Biochemist: The target is a Knr4/Smi1-like domain-containing protein from Pseudomonadota: MTNVPPELIAYHQSGKSLVCELDVSPFLCEFWPLDELERYNQEYEVSEYAAGYFGFATNGGGEMYAISPSGTVVYLPFIGMEPEAAREIAASWHSFEGMLRNAL

The starting minibinder has 94 residues: MSAEEKVEAKARELKARLEEKVREYFGDNPEVLEELLTHIEEQVELVLENLEEPKPMIFVLEDLAKYVVFIARKHGKEELAEEVLEIAEEVLGQ

Modelled complex:
């Protein structure tokens, strides 16, 4: 079972938007509901294919946003999911959170 | 019907219905329409080229619908966004 990272709990409890955009195509960051995070990680089999990663949002382009074992934020693809396919977005949650803008 | 055949049918149906709707709502905005049609094509082709793993393919198709909803809302097309959500529910069971 995957424990929800505390930074995600804090973000969800902060009242900040769960539908955001970034300057990186496809631009979307849509957070999964807090009470569904563990279920989504289980259903997507993240621990099986990318151990230590925790997914939390979709980009609308066949990839999830995930927190890596080292604490970086990455894209992790649904197809061909493995640590080597991860592409780093930010060095930390704090840095990633600073990239988010409310959509609309 | 095999899992692979079910996913292929869903992908083709979703593609056709999304393309019809984006043409309807963005016919007067060719730049946005072209970007949407290109993204739809790319994501559906990804699914069709990888049918041997049908579970991840459904995730990609759900994601595609979310992307179209996102673009629709960004351009003030709330009716399109609602239609896309209905299409996704009907085709993908969400």
């Amino acid at each position: 079972m995957t424990n929800v990272p505390p930074e995600l709990i804090a973000y969800h409890q902060s009242g900040k938007s769960l539908v955001c955009e970034l300057d990186v195509s496809p631009f979307l960051c849509e957070f999964w509901p807090l009470d569904e995070l563990e279920r989504y990680n289980q259903e997507y089999e993240v621990s099986e294919y990318a151990a230590g990663y925790f997914g939390f949002a979709t980009n609308g382009g066949g990839e999830m946003y995930a927190i890596s074992p080292s604490g970086t934020v990455v894209y992790l693809p649904f197809i061909g999911m493995e640590p080597e396919a991860a592409r780093e977005i930010a060095a930390s949650w704090h840095s990633f959170e600073g990239m988010l803008r409310n959509a609309l | 019907m095999s899992a692979e055949e079910k996913v292929e049918a869903k992908a083709r149906e979703l593609k056709a219905r999304l393309e019809e709707k984006v043409r309807e709502y963005f016919g007067d905005n060719p730049e946005v329409l072209e970007e949407l049609l290109t993204h739809i094509e790319e994501q559906v082709e990804l699914v069709l080229e990888n049918l041997e793993e049908p579970k991840p393919m459904i995730f990609v198709l759900e994601d595609l619908a979310k992307y179209v909803v996102f673009i629709a809302r960004k351009h003030g097309k709330e009716e399109l966004a609602e239609e896309v959500l209905e299409i996704a529910e009907e085709v993908l069971g969400q």

Where do they meet?

Structural biologist: The binder's second and third helices lie against a target loop containing Gly60, Gly61 and Gly62. To one side are the target's Tyr44, Glu45, Phe78 and Ile79; to the other, its Glu21, Leu28, Ala103 and Leu104. All the structures, and every verdict on binding, are computed rather than measured.

Biochemist: Call the best design so far the parent. With tyrosine in place of Asp63, does the binder gain or lose affinity?

Structural biologist: Asp63, on helix 3, hydrogen-bonds to target Thr58 and the glycine loop's backbone. Predicted affinity is conserved, so the parent stays. Tyrosine hydrogen-bonds to target Trp32 and Tyr44 and rests against Thr58 and Phe78, apparently trading one useful set of interactions for another.

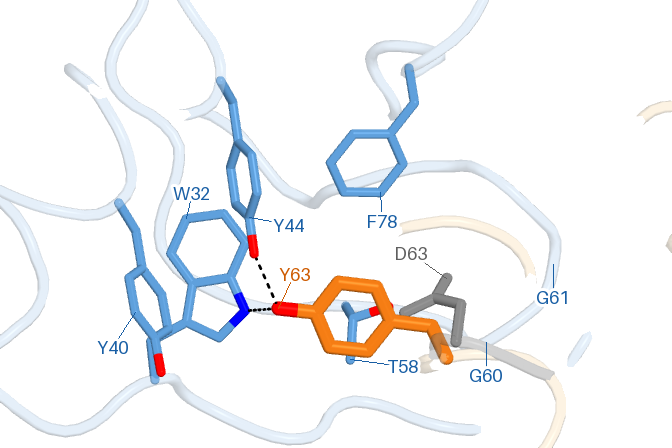
Tyrosine (orange) in place of Asp63 (gray), with target residues in blue, including Trp32, Tyr44, Thr58 and Phe78. These views use one predicted model apiece and draw its polar contacts as dashes; the discussion ignores those that don't recur across predictions.

Biochemist: Does binding drop with glutamate in place of Lys74?

Structural biologist: Lys74, on helix 3, forms a salt bridge with target Glu21. Yes, predicted binding drops. Glutamate puts a negative charge beside Glu21, probably turning attraction into repulsion, and binder Asp63 loses some of its hydrogen bonds to the glycine loop.

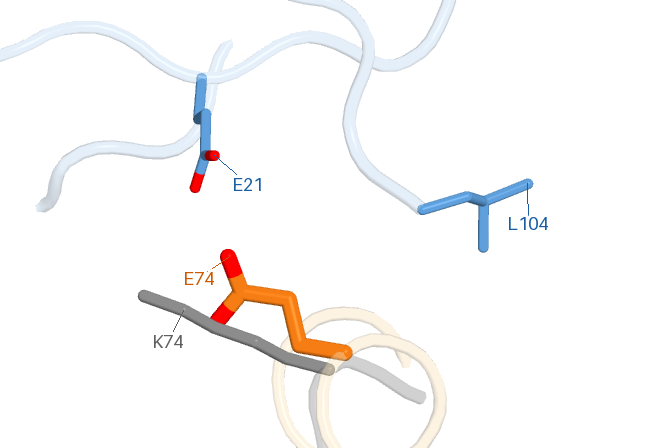
Glutamate in place of Lys74, with target Glu21 and Leu104.

Biochemist: Does arginine in place of Ala16 favour or disfavour binding?

Structural biologist: Ala16 sits on helix 1, with no lasting target contact. The substitution is predicted to do neither. Arginine finds no partner on the target either, which probably explains the indifference.

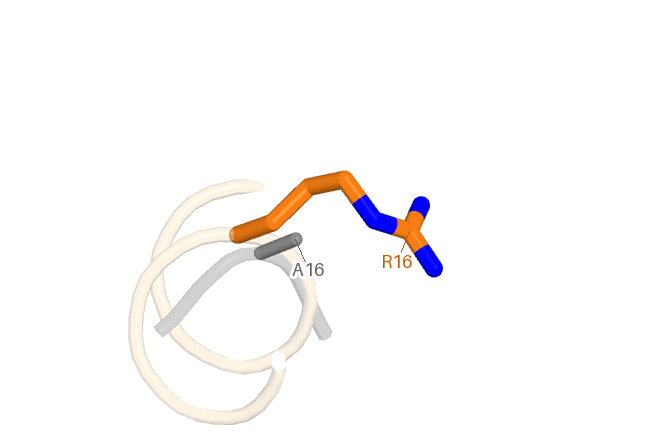
Arginine in place of Ala16, with no target residue near enough to show.

Biochemist: Is isoleucine in place of Lys66 a gain-of-affinity substitution?

Structural biologist: Lys66, on helix 3, only grazes target Leu28, Glu30, Trp32 and Thr58. Yes, predicted affinity improves, and this design becomes the parent. Isoleucine settles against Thr58. A compact, branched hydrophobic group probably suits this partly nonpolar patch better than a flexible, charged chain.

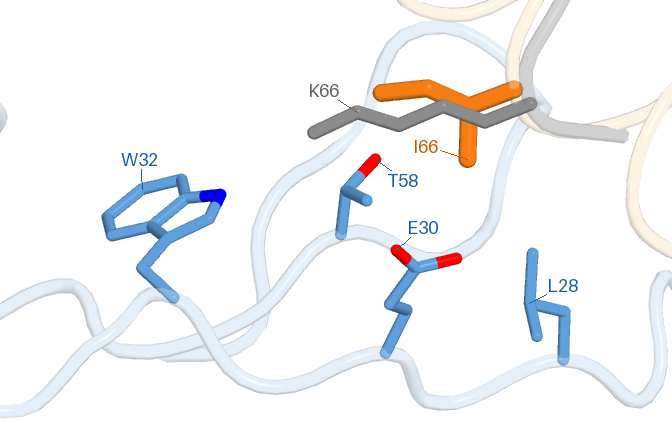
Isoleucine in place of Lys66, with target Leu28, Glu30, Trp32 and Thr58.

Biochemist: Is affinity gained or lost with tyrosine in place of Phe70?

Structural biologist: Phe70, on helix 3, lies against target Val19, Glu21, Leu28 and Ala103. Neither; computed affinity is conserved, and phenylalanine stays. Tyrosine keeps most of that packing and hydrogen-bonds to Glu21, perhaps just repaying the cost of taking its hydroxyl out of water.

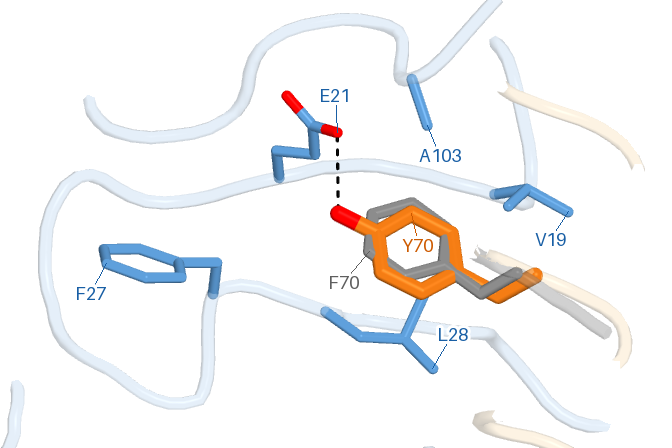
Tyrosine in place of Phe70, with target Val19, Glu21, Leu28 and Ala103.

Biochemist: With phenylalanine in place of Ile66, does binding drop?

Structural biologist: Ile66 leans on target Thr58. Yes, predicted binding drops steeply. The ring loses that contact and merely brushes target Glu30, while binder Tyr67 leaves target Pro26. Shape seems to matter here as well as hydrophobicity.

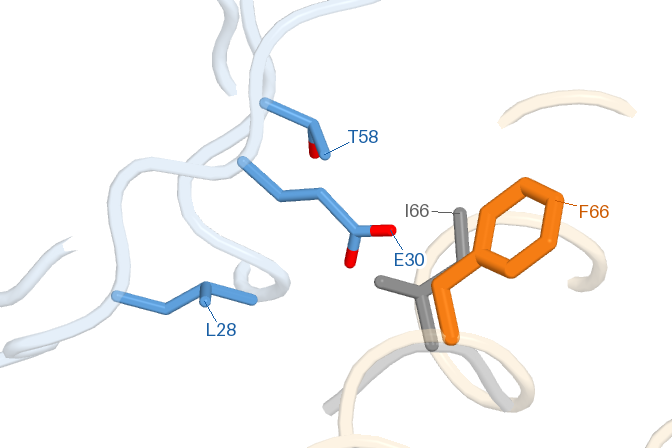
Phenylalanine in place of Ile66, with target Leu28, Glu30 and Thr58.

Biochemist: Is binding favoured or disfavoured by arginine in place of Pro56?

Structural biologist: Pro56, early in helix 3, touches target Ile79. Binding is favoured in the prediction, making this the new parent. Arginine hydrogen-bonds to the backbone of target Tyr44 and Phe78, forms a salt bridge with Glu45 and lies against Tyr49. Its length and polar tip probably let it engage groups that proline cannot.

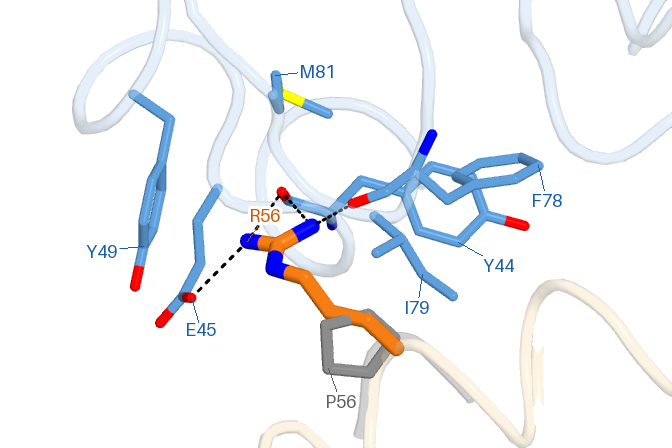
Arginine in place of Pro56, with target Tyr44, Glu45, Tyr49, Phe78 and Ile79.

Biochemist: Does leucine in place of Glu53 bring a gain in affinity?

Structural biologist: Glu53, in the loop before helix 3, only skims target Phe78, Ile79 and Gly80. No, it greatly reduces predicted affinity. Leucine makes no stable contact, and binder Arg56, Phe59 and Val60 each lose some packing. The loop may help position helix 3, but glutamate's own faint contacts don't explain so large a loss.

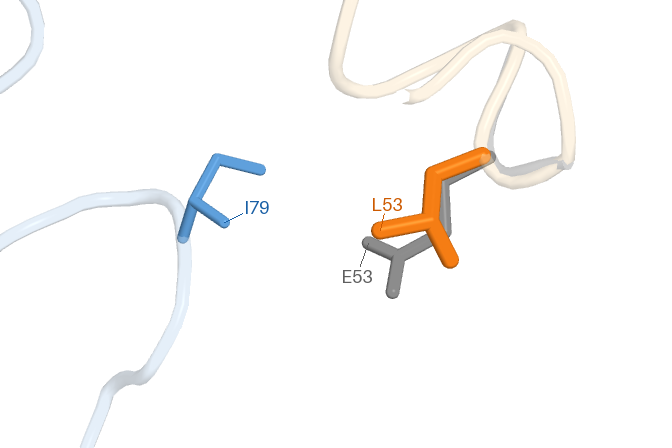
Leucine in place of Glu53, with the old binder overlaid on the new pose, near target Ile79.

Biochemist: Take phenylalanine in place of Leu46 together with glycine in place of Leu51. Does that design gain or lose affinity?

Structural biologist: Leu46, on helix 2, contacts target Ile79, while Leu51, in the following loop, has no steady target partner. It gains predicted affinity, and both substitutions join the parent. Phe46 rests on Ile79, and Gly51 just reaches it. Binder Asn50 leaves Ile79, while binder Glu53 gains a hydrogen bond to target Tyr49. A broader side chain or a more flexible loop could improve the seating, but their effects can't be separated.

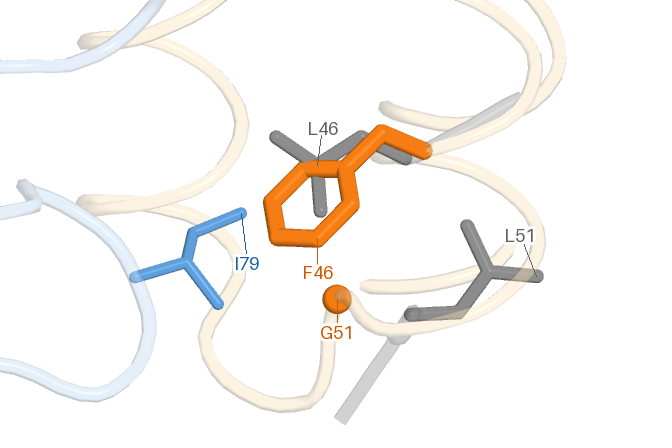
Phenylalanine in place of Leu46 and glycine in place of Leu51, with target Ile79.

Biochemist: Does binding drop with tyrosine in place of Phe70 plus asparagine in place of Lys74?

Structural biologist: Phe70 covers the patch around target Leu28, now including Leu104, and Lys74 pairs with target Glu21. No, modelled binding holds steady, and the parent stays. The salt bridge goes, but Tyr70 hydrogen-bonds to Glu21. Either that compensates, or losing the bridge costs little so long as no repulsion replaces it.

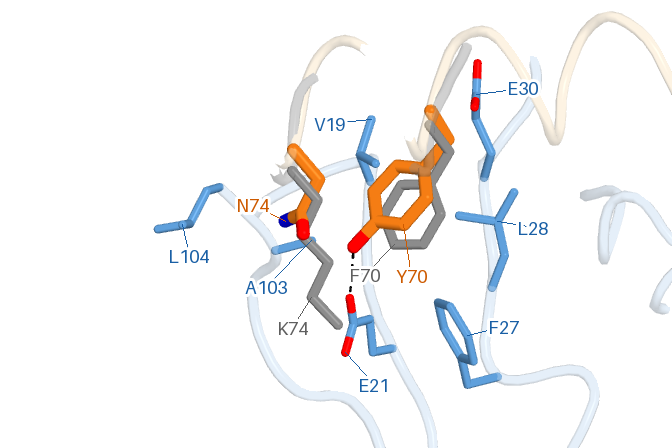
Tyrosine in place of Phe70 and asparagine in place of Lys74, with target Glu21, Leu28, Ala103 and Leu104.

Biochemist: Does asparagine in place of Gln43 help or hinder binding?

Structural biologist: Gln43, on helix 2, sits against target Gly61. It does neither in the prediction, so glutamine remains. The shorter amide still reaches Gly61, which seems sufficient.

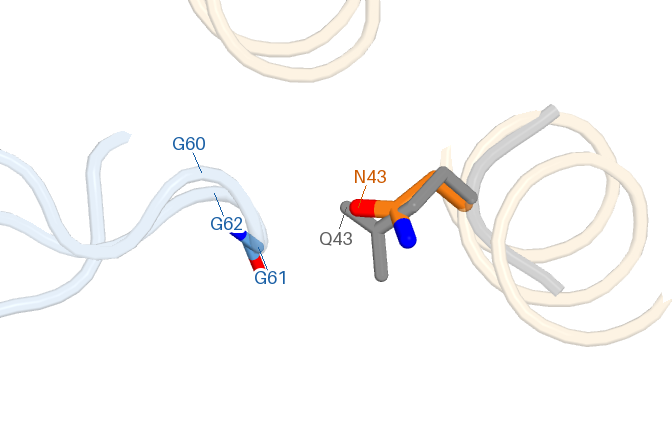
Asparagine in place of Gln43, with target Gly60, Gly61 and Gly62.

Biochemist: Is alanine in place of Val60 a gain-of-affinity substitution?

Structural biologist: Val60, on helix 3, touches target Gly62, Phe78 and Ile79. No, computed affinity is unchanged, and valine is kept. Alanine retains only Ile79, but binder Val47 now meets that residue too, possibly making up the difference.

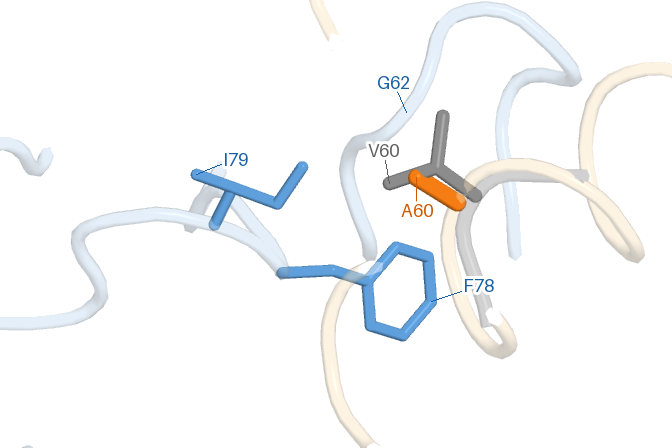
Alanine in place of Val60, with target Gly62, Phe78 and Ile79.

Biochemist: Does the design with valine in place of Phe59 gain or lose affinity?

Structural biologist: Phe59, on helix 3, nestles against target Glu43, Tyr44 and Phe78. Neither; predicted affinity is conserved, and the parent stands. Valine still meets both aromatic residues, suggesting that a smaller hydrophobic group is enough.

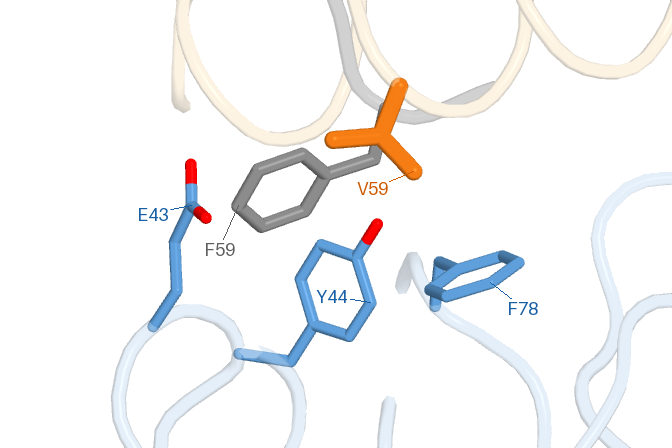
Valine in place of Phe59, with target Glu43, Tyr44 and Phe78.

Biochemist: And with asparagine in place of Phe59 and tyrosine in place of Leu64, does binding drop?

Structural biologist: Phe59 has those same partners, and Leu64, on the same helix, hardly reaches target Gly60. Yes, predicted binding drops sharply. Asn59 keeps only target Tyr44, Tyr64 meets target Gly61, and binder Arg56 loses its hold on target Tyr49 and Phe78. A polar amide may suit the aromatic patch poorly, or tyrosine may crowd the glycine loop; neither can be blamed alone.

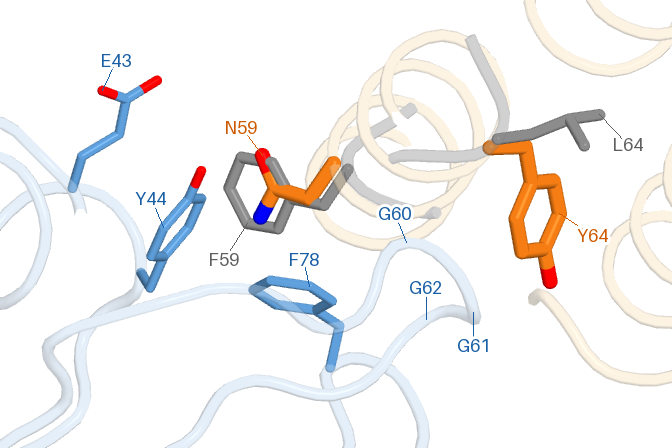
Asparagine in place of Phe59 and tyrosine in place of Leu64, with target Tyr44, Gly60, Gly61 and Phe78.

Biochemist: Does isoleucine in place of Arg56 favour or disfavour binding?

Structural biologist: Arg56 engages target Glu45, Tyr49 and the backbone of Tyr44 and Phe78. The substitution strongly disfavours predicted binding. Isoleucine contacts Phe78 and Ile79 but cannot make the polar bonds, and binder Glu53 ends up near the like charge of target Glu45. Both changes may contribute.

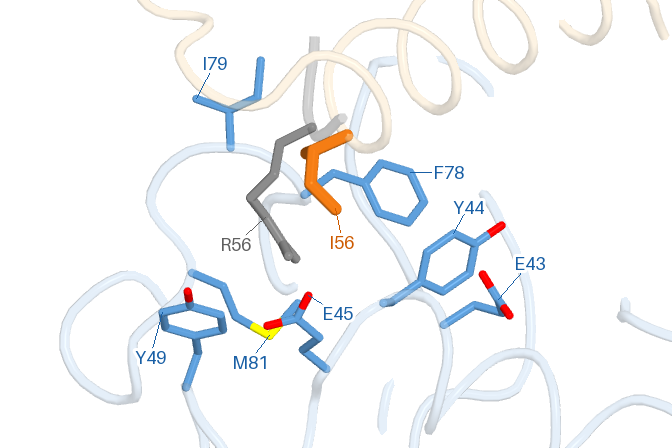
Isoleucine in place of Arg56, with target Tyr44, Glu45, Tyr49, Phe78 and Ile79.

Biochemist: Does glutamate in place of Arg56 raise affinity?

Structural biologist: The starting point is the same arginine network, including the salt bridge to target Glu45. No, predicted affinity is unchanged, and arginine stays. Glutamate only brushes target Tyr49, Phe78, Ile79 and Gly80, so the contacts don't explain this well. The salt bridge appears dispensable; perhaps the position simply prefers a flexible polar side chain to proline or isoleucine.

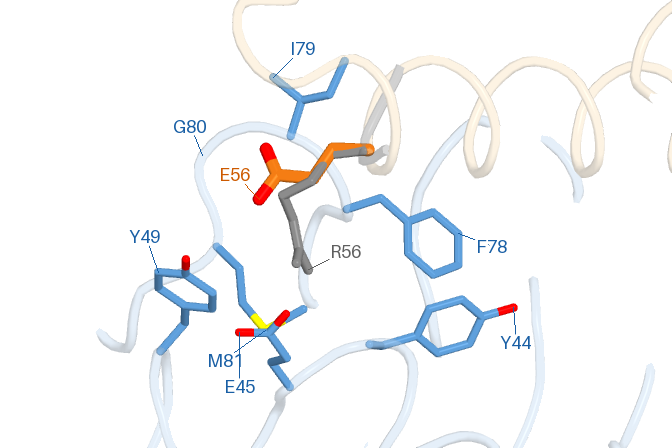
Glutamate in place of Arg56, with target Glu45, Tyr49, Phe78, Ile79 and Gly80.

Biochemist: With tyrosine in place of Ile66, is affinity gained or lost?

Structural biologist: Ile66 still rests on target Thr58. The design loses predicted affinity. Tyrosine finds no lasting target contact, suggesting, as phenylalanine does, that an aromatic ring fits poorly here.

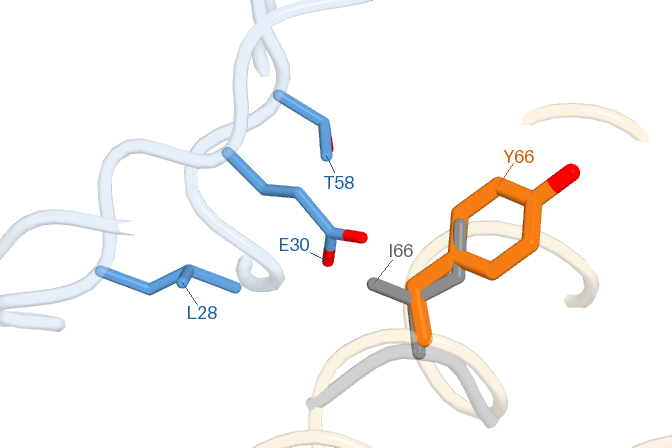
Tyrosine in place of Ile66, with target Leu28, Glu30 and Thr58.

Biochemist: Does binding drop with valine in place of His39 and asparagine in place of Gln43?

Structural biologist: His39, on helix 2, hydrogen-bonds to the backbone of target Gly60, and Gln43 touches target Gly61. Yes, computed binding drops. Valine loses contact, and asparagine only grazes the loop. Since that asparagine is tolerated alone, losing histidine's hydrogen bond is the likelier cause, though the substitutions may act together.

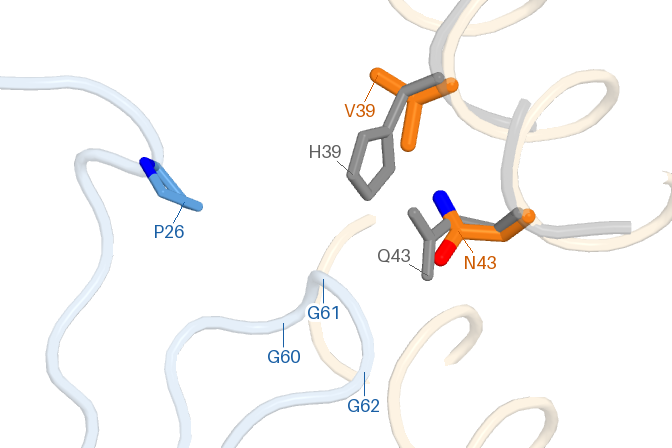
Valine in place of His39 and asparagine in place of Gln43, with target Pro26, Gly60, Gly61 and Gly62.

Biochemist: Which design comes out best overall?

Structural biologist: The one with phenylalanine in place of Leu46, glycine in place of Leu51, arginine in place of Pro56 and isoleucine in place of Lys66. It is predicted to bind far better than the start, with a confidently modelled interface. Its sequence is: MSAEEKVEAKARELKARLEEKVREYFGDNPEVLEELLTHIEEQVEFVLENGEEPKRMIFVLEDLAIYVVFIARKHGKEELAEEVLEIAEEVLGQ

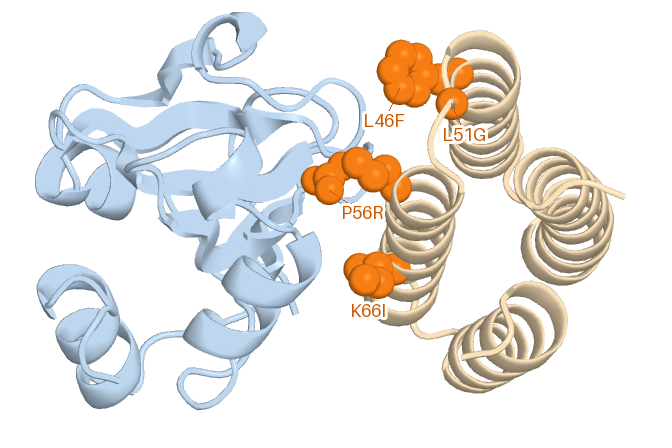
The final complex, with the target pale blue, the binder pale orange and side chains that differ from the start as orange spheres.

Biochemist: So what does this target want from a binder?

Structural biologist: The predictions favour hydrogen bonds to the target's glycine loop, flanked by hydrophobic packing. Binder His39 and Asp63 supply those bonds, although tyrosine at 63 does as well through other partners. Position 66 is best served by compact, branched isoleucine against target Thr58, and position 56 by a flexible polar residue, arginine or glutamate. Hydrophobic side chains at binder positions 46, 59 and 60 cover target Tyr44, Phe78 and Ile79; either 59 or 60 can be smaller, and Phe46 is supported only alongside Gly51. Phenylalanine or tyrosine at 70 covers the patch around target Leu28.

On the binder, the predictions argue against aromatic rings at 66, proline or isoleucine at 56, leucine at 53 and a negative charge at 74, facing target Glu21. They also disfavour pairing asparagine at 59 with tyrosine at 64, or valine at 39 with asparagine at 43.